# Minibinder design against an Alphaproteobacteria 4,5-dioxygenase

Target, a 4,5-dioxygenase from an Alphaproteobacteria bacterium (possibly a single domain of it): MTTPDPAAIGSWHAHIYYDPETTRDRAQALREKIARAFPETLIGGWHDQPVGPHTEPMYQVVFAHALFERFLPFLAIHRDGLAILVHADSTGDHAADHTDHAIWMGQVLPIKTAQWLQGTR

Starting design, an 82-residue minibinder: REIELSLDEAIELAREFLIENGLIDADAELSDVELEFPYAVSPDLWAYLLYLEFDDGNSFFVEVYEDADDEVTIVAPPNDDQ

Co-folded model of the target and the binder:
């Protein structure tokens, strides 16, 4: 497998992690700031229970590569202590996207490393 | 171009994929479905990112991709540390 050119990645995901009992209000404030400042992003639902590879509650944001240089500093400055994972949507190696190629802000959280299941129809 | 696969079709394919891989029983019923978002991953690749919740208490993210040749790929991220 060749390493893709980072500029060839079209889409990125950000995951904003929180604790439903203590920091959900901070995650809400950030979510509202993202929606206001970056209307071109797509913001998923609240997941107050861990799901998929995530070991903490989170919501995710999909953003285009063109937004990268504006969005990452915004997240870093406005995260208010929340851990954030940013990763490419490479479509060729989902596990590496979440692990070896992950960008973390704040702290590195455990990611479930079991096999990503895939099938073509 | 936009994804041609309908949301209902994507949900059914996602459910079938979970059954085929033994993650849910064939008779488990959906208790909730959320479309996180549909999006253009790249110019020739579209996706639904789905959250599925079943009446047995299990929940999953499932990604349903469609490419320019109408080939569909389904991806289920890990749901536990097996």
């Amino acid at each position: 497998m060749t390493t893709p050119d980072p500029a060839a990645i079209g889409s990125w995901h950000a995951h904003i992690y929180y604790d439903p009992e203590t920091t959900r209000d901070r995650a809400q404030a950030l979510r509202e700031k993202i929606a206001r400042a970056f209307p071109e992003t797509l913001i998923g639902g609240w997941h107050d229970q861990p799901v998929g590879p995530h070991t903490e509650p989170m919501y995710q944001v999909v953003f285009a590569h063109a937004l990268f240089e504006r969005f990452l500093p915004f997240l870093a400055i406005h995260r208010d202590g929340l851990a954030i994972l940013v990763h490419a949507d490479s479509t060729g190696d989902h596990a590496a996207d979440h692990t070896d190629h992950a960008i973390w802000m704040g702290q590195v959280l455990p990611i479930k490393t079991a096999q990503w299941l895939q099938g073509t129809r | 171009r936009e994804i041609e696969l309908s949301l209902d079709e994507a949900i059914e394919l996602a459910r079938e994929f979970l059954i085929e891989n033994g993650l849910i029983d064939a008779d488990a019923e959906l208790s909730d479905v959320e479309l996180e978002f549909p999006y253009a991953v790249s110019p020739d690749l579209w996706a639904y990112l789905l959250y599925l919740e079943f009446d047995d208490g299990n929940s999953f993210f499932v990604e349903v991709y469609e490419d320019a040749d109408d080939e569909v790929t389904i991806v289920a991220p890990p749901n536990d540390d097996q």

The site spans several target strands and the loops around them. In the starting design, binder strand 4 pairs with the target's C-terminal strand through backbone hydrogen bonds to L117, G119 and R121, while binder helix 1 rests against the same segment. Binder strand 1 presents E36, F37 and Y39 to a surface that includes target H13, L42 to H47, V62 and D89. Binder Y51 and F61 lie against target H47 and V51, and the binder's tail, from P77 onward, runs past target P53 and W116.

All structures and outcomes here are computed, and none comes from an experiment. Each candidate mutates the best design so far, called the incumbent, and is compared with it.

## 1. F61->W

F61->W is expected to give a weaker binder than the starting design. On binder strand 3, the phenylalanine packs against target H47, V51 and M58, whereas tryptophan only grazes target G52 and Q60. Binder V75 and P77 pick up contacts, but E36 and F37 each lose one. The larger ring probably cannot settle into the same space.

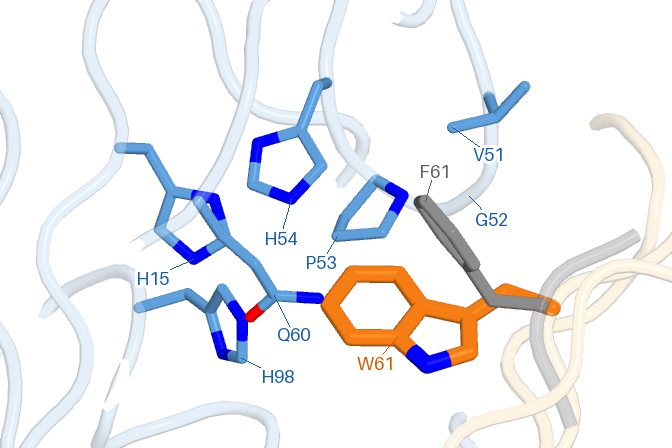
Binder F61->W near target V51, G52, H54 and Q60, with the old side chain in gray, the new one in orange and target residues in blue. Only one of the repeated predictions is pictured each time, with dashes for its possible hydrogen bonds; the text counts only contacts that most of the models share.

## 2. P38->V + D70->G

P38->V + D70->G scores above the starting design and becomes the incumbent. Position 38, on binder strand 1, only brushes target L42 with either side chain, and position 70, on strand 4, has no lasting target contact before or after. Binder E36 stops packing on target G44. The contacts do not explain the gain. Valine generally suits a strand better than proline does, but neither mutation is tested alone.

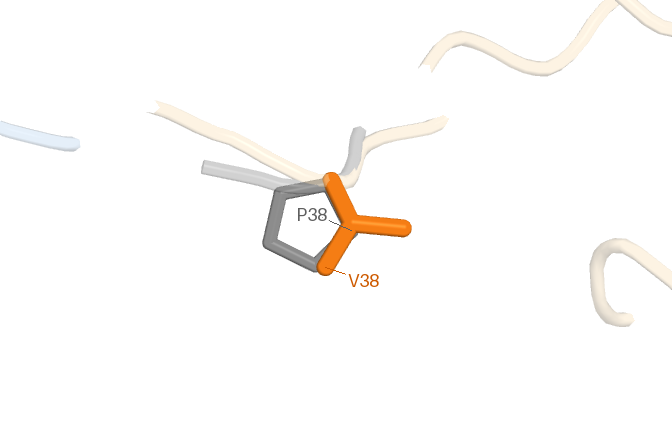
Binder P38->V, with no target residue near enough to be drawn.

## 3. E36->D + E71->D

With E36->D + E71->D, the design is a poorer predicted binder. Both mutations keep the negative charge and shorten the side chain by one carbon. Binder E36 packs on target H47 and hydrogen-bonds to both H47 and the G45 backbone. Aspartate keeps only the bond to H47 and packs on target G44 instead. On strand 4, binder D71 no longer reaches target T120. Either loss of reach could matter.

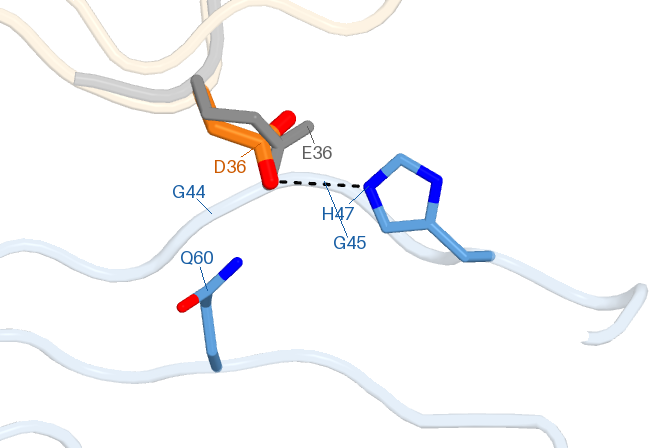
Binder E36->D beside target G44, G45, H47 and Q60.

## 4. Y39->N + I74->Q

Y39->N + I74->Q scores far below the incumbent. No reliable pose emerges, so only the old contacts can be read. Binder Y39 hydrogen-bonds to target H13 and D89 while packing on L42 and V62, a double role for which asparagine is probably too short. Binder I74 pairs with target G119 through its backbone, and glutamine favors a strand less than isoleucine does. The two effects cannot be separated.

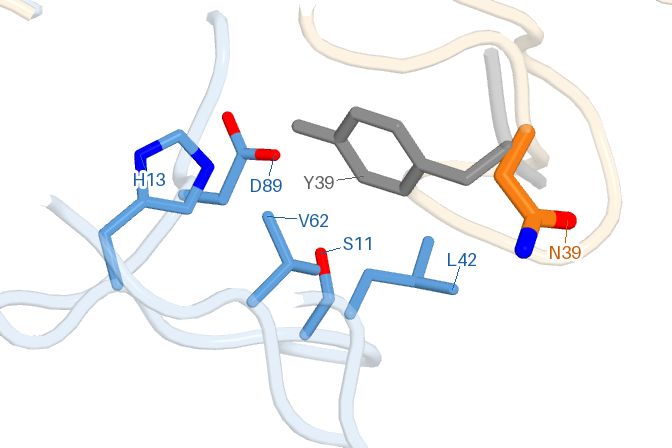
Binder Y39->N, overlaid on the incumbent's pose, among target S11, H13, L42, V62 and D89.

## 5. E36->D

On its own, E36->D is predicted to impair binding. As in candidate 3, the aspartate keeps a hydrogen bond to target H47 and rests on G44, but gives up the packing on H47 and the bond to the G45 backbone. Since the charge is unchanged, glutamate's extra length appears to be what suits this target loop.

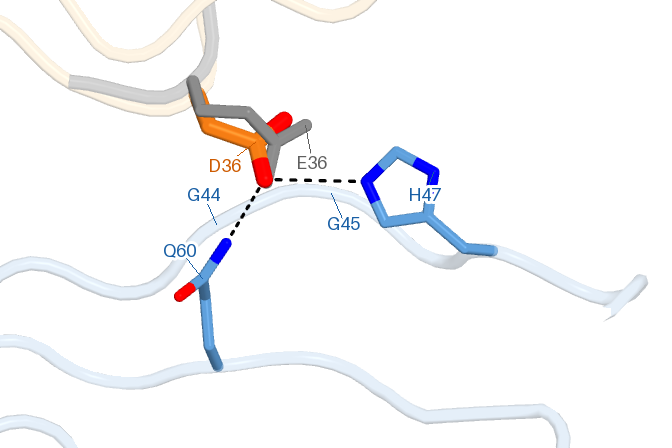
The E36->D mutation with target G44, G45, H47 and Q60.

## 6. F61->W + V72->D

The candidate carrying F61->W + V72->D is expected to be a much weaker binder. Tryptophan again trades firm packing on target H47, V51 and M58 for glancing contacts. Binder D72 keeps the backbone bond to target R121 and packs against it, but forms no salt bridge. Elsewhere, binder V41 loses a hydrogen bond to target S11, and binder E63 comes near the like-charged target D89. Aspartate, a poor strand former, may add to the cost of tryptophan, though the background also differs from that of candidate 1.

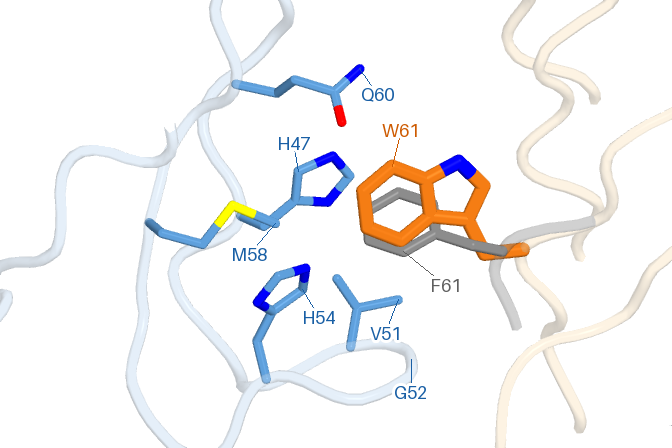
Binder F61->W among target H47, V51, G52, H54, M58 and Q60.

## 7. D80->A

D80->A is predicted to be harmless, scoring about level with the incumbent, and is not carried forward. In the binder's tail, the aspartate makes only faint contact with target K112. Alanine instead packs on target P50 and V51 and forms a backbone hydrogen bond with G52. The tail may simply have several comparable resting places, so new contacts need not bring a gain.

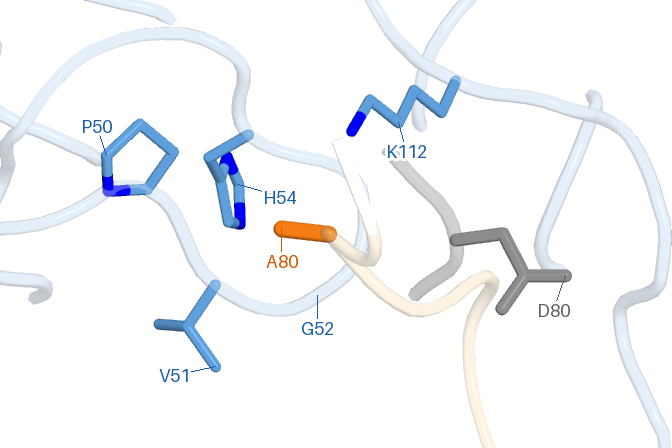
Binder D80->A, with the old binder overlaid on the new pose, near target P50, V51, G52 and K112.

## 8. A76->I + P78->W

A76->I + P78->W scores below the incumbent. At the end of binder strand 4, isoleucine keeps the backbone bond to target L117 and adds packing on it. Binder P78 lies against target K112, A114 and W116, and tryptophan exchanges these for packing and a backbone bond with Q115. Binder T73 also loses target Q118, and binder V41 its bond to S11. The added bulk may shift the strand and tail, but neither mutation can be singled out.

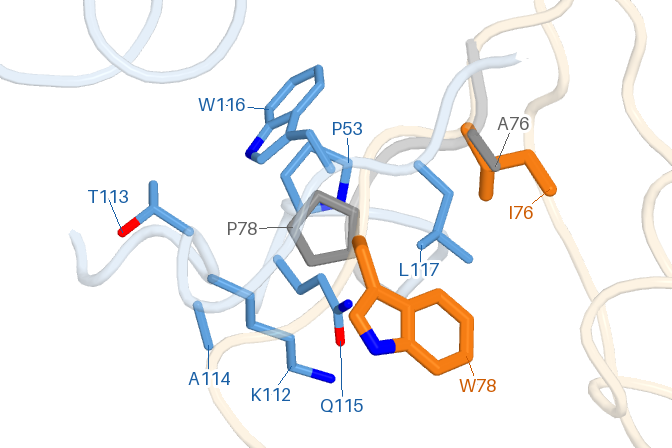
Binder P78->W and A76->I along target K112 to L117.

## 9. Y51->A + I74->L

Y51->A + I74->L makes a far poorer predicted binder. On binder strand 2, tyrosine covers target H47 and V51, while alanine scarcely reaches H47. Binder L74 keeps the backbone bond to target G119 and adds packing on R121, and binder V41 loses its bond to target S11. Removing the aromatic ring is the more obvious explanation, although the leucine may contribute.

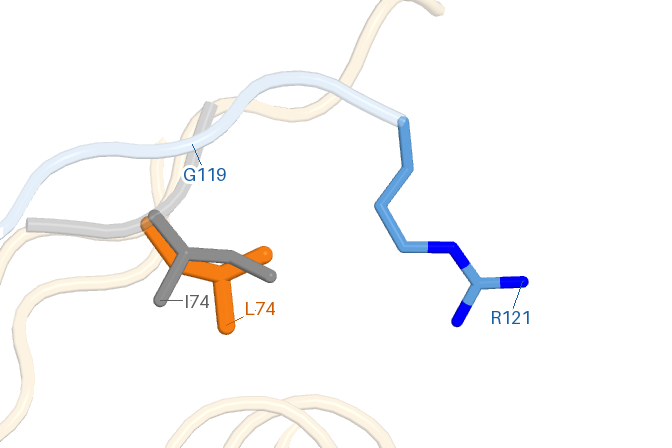
Binder I74->L next to target G119 and R121.

## 10. F60->V

F60->V is predicted to be harmful. The phenylalanine, on binder strand 3, only skims target V51, and valine makes no stable target contact. Binder T73 also loses its packing on target Q118. So little direct contact is at stake that the ring may matter mainly for supporting the binder's own fold.

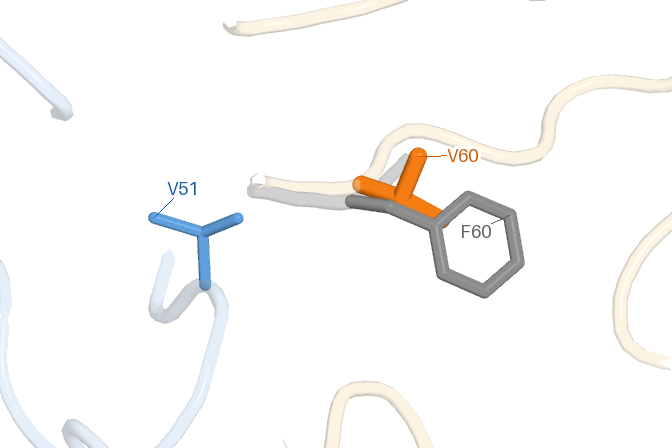
Binder F60->V near target V51.

## 11. N21->F + E36->D

The pair N21->F + E36->D is expected to give a weaker binder. On binder helix 1, phenylalanine packs on target L117 as asparagine does, and finds no new partner. D36 changes its contacts as in candidate 5. That mutation could account for the result, and the more hydrophobic residue at 21 does not make up for it.

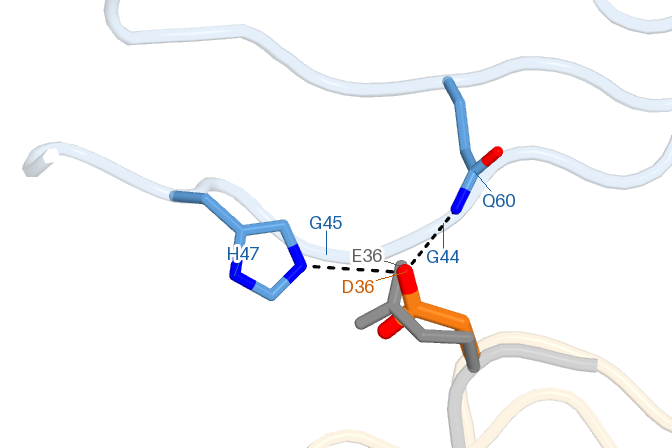
Binder E36->D facing target G44, G45, H47 and Q60.

## 12. L23->A + E36->D

L23->A + E36->D scores well below the incumbent, a large drop. Binder L23, in the loop after helix 1, packs on target L117. Alanine loses that contact, although binder A76 now touches L117. D36 behaves as in candidate 5, where the drop is smaller, which suggests that leucine's hydrophobic cover of target L117 is valuable.

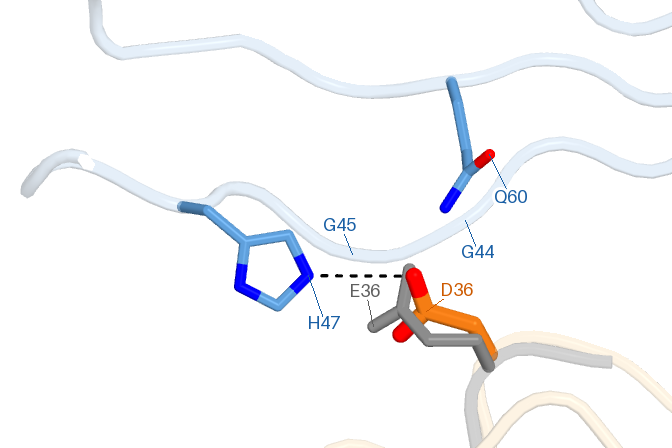
Target G44, G45, H47 and Q60 around the binder's E36->D mutation.

## 13. E36->D + P77->A

E36->D + P77->A is predicted to impair binding severely. Binder P77 packs on target P53 and W116, whereas alanine only brushes Q115 and W116. Binder F61 also loses its packing on target H47, V51 and M58. This time D36 hydrogen-bonds to target G45, H47 and Q60, though it still does not pack on H47. The drop exceeds that of E36->D alone, so a small side chain at 77 probably leaves too much space unfilled.

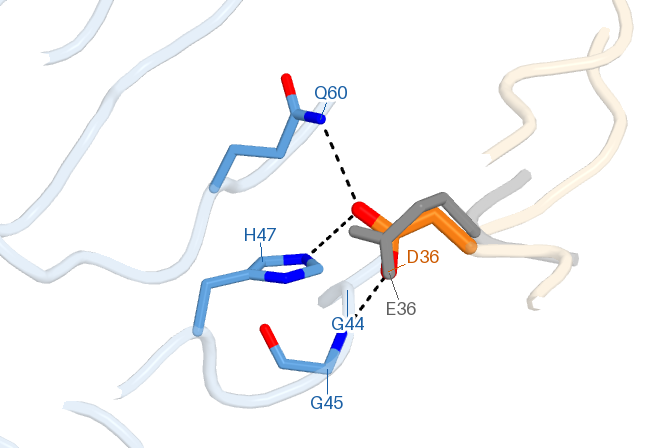
Binder E36->D with neighboring target G44, G45, H47 and Q60.

## 14. L23->I + E36->L

With L23->I + E36->L, the design is expected to be a far weaker binder. The complex cannot be modelled with confidence, so the new contacts are unknown. Leucine's side chain cannot make the hydrogen bonds that binder E36 forms with target G45 and H47. Isoleucine at binder position 23 stays hydrophobic but branches closer to the backbone, which could alter the fit against target L117. Either change may be responsible.

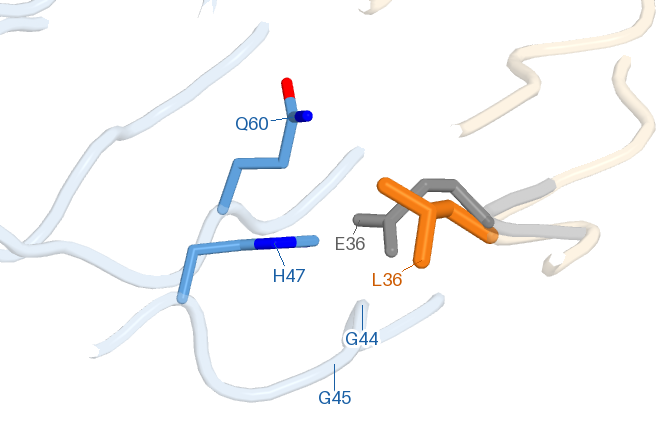
Binder E36->L, overlaid on the incumbent's pose, by target G44, G45, H47 and Q60.

## 15. P78->K

P78->K alone scores far below the incumbent. It yields no trustworthy pose. In the incumbent, binder P78 packs on target K112, A114 and W116, and lysine would bring a flexible, positively charged side chain near that target lysine. Together with the tryptophan in candidate 8, this suggests that proline's compact, rigid ring helps to position the tail.

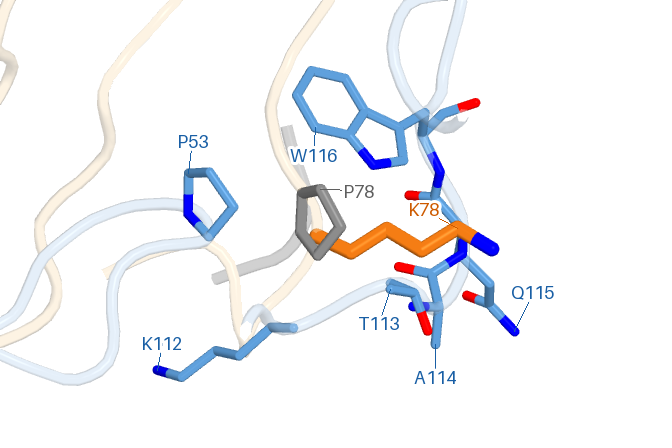
Binder P78->K, overlaid on the incumbent's pose, near target P53, K112, A114 and W116.

## 16. P77->I

P77->I is predicted to improve binding and becomes the incumbent. Isoleucine keeps proline's packing on target P53 and W116 and extends it to G52 and A114. Binder F17 gains target G119 and binder F61 gains target H54. The gain comes even though binder P78 loses target K112 and W116, and binder E63 approaches the like-charged target D89. A larger hydrophobic side chain seems to fill the space between the two target loops, consistent with the result for alanine in candidate 13.

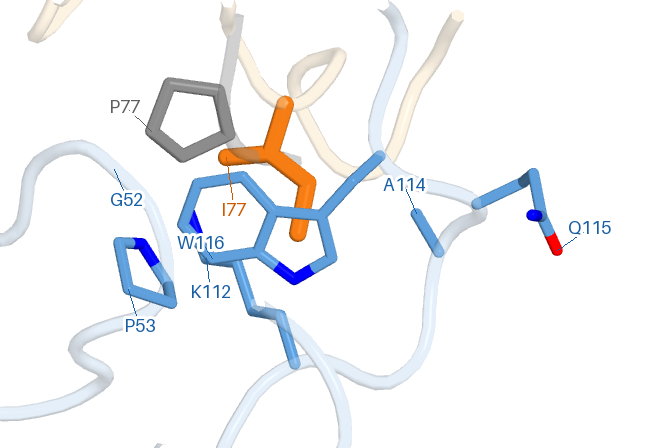
Binder P77->I among target G52, P53, A114 and W116.

## 17. V72->I + N79->D

V72->I + N79->D is a much poorer predicted binder than the new incumbent. Binder I72 keeps the backbone bond to target R121 and adds packing on it, as does binder L13. In the tail, N79 has no consistent target contact, while aspartate forms a salt bridge with target K112. Binder D80 loses K112, and binder F17 loses target G119. These exchanges do not readily explain so large a drop, and neither mutation is isolated.

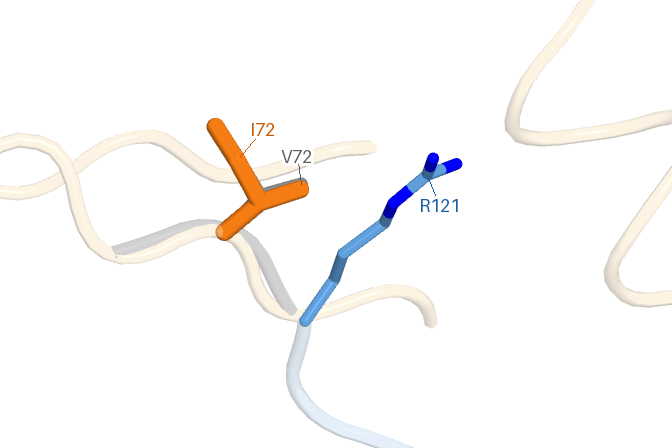
Binder V72->I beside target R121.

## Final design

The best design overall is candidate 16, which carries P38->V + D70->G + P77->I. It scores far above the starting design, and its predicted interface is confident.

Final sequence: REIELSLDEAIELAREFLIENGLIDADAELSDVELEFVYAVSPDLWAYLLYLEFDDGNSFFVEVYEDADGEVTIVAIPNDDQ

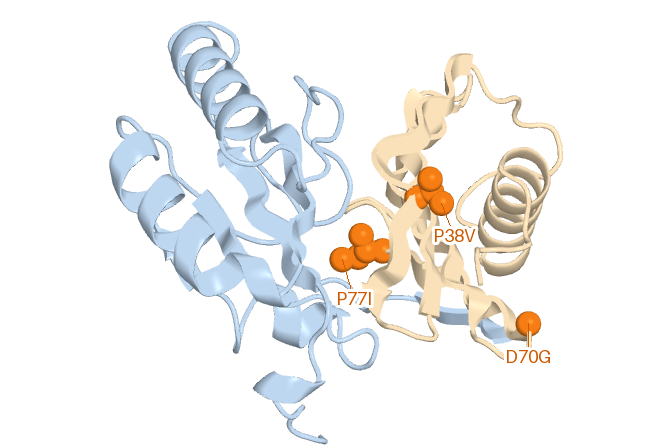
The whole final complex, with the target in pale blue, the binder in pale orange and the side chains that differ from the start as orange spheres.

## What this target wants from a binder

The predictions favor a binder strand whose backbone, at positions 72, 74 and 76, pairs with target R121, G119 and L117. Binder F17, N21 and L23 cover target L117, and binder E20 forms a salt bridge with target R121. Just past the strand, the preferred arrangement is a sizeable hydrophobic residue at 77, such as isoleucine, reaching target P53 and W116, followed by proline at 78.

On binder strand 1, position 36 does best with glutamate, which both packs on and hydrogen-bonds to target H47. Binder F37 and Y39 lie on target L42 and V62, with the tyrosine also bonding to target H13 and D89. Binder Y51 and F61 supply aromatic cover for target H47 and V51. F37 is never varied, and Y39, Y51 and L23 change only alongside other mutations, so their individual importance is inferred.

Single mutations argue against aspartate at binder position 36, valine at 60, tryptophan at 61 and lysine at 78, while position 80 tolerates alanine. Paired mutations also caution against shrinking 23, 39, 51 or 77. Extra bulk or a new salt bridge is no guarantee of better predicted binding if existing packing is disturbed.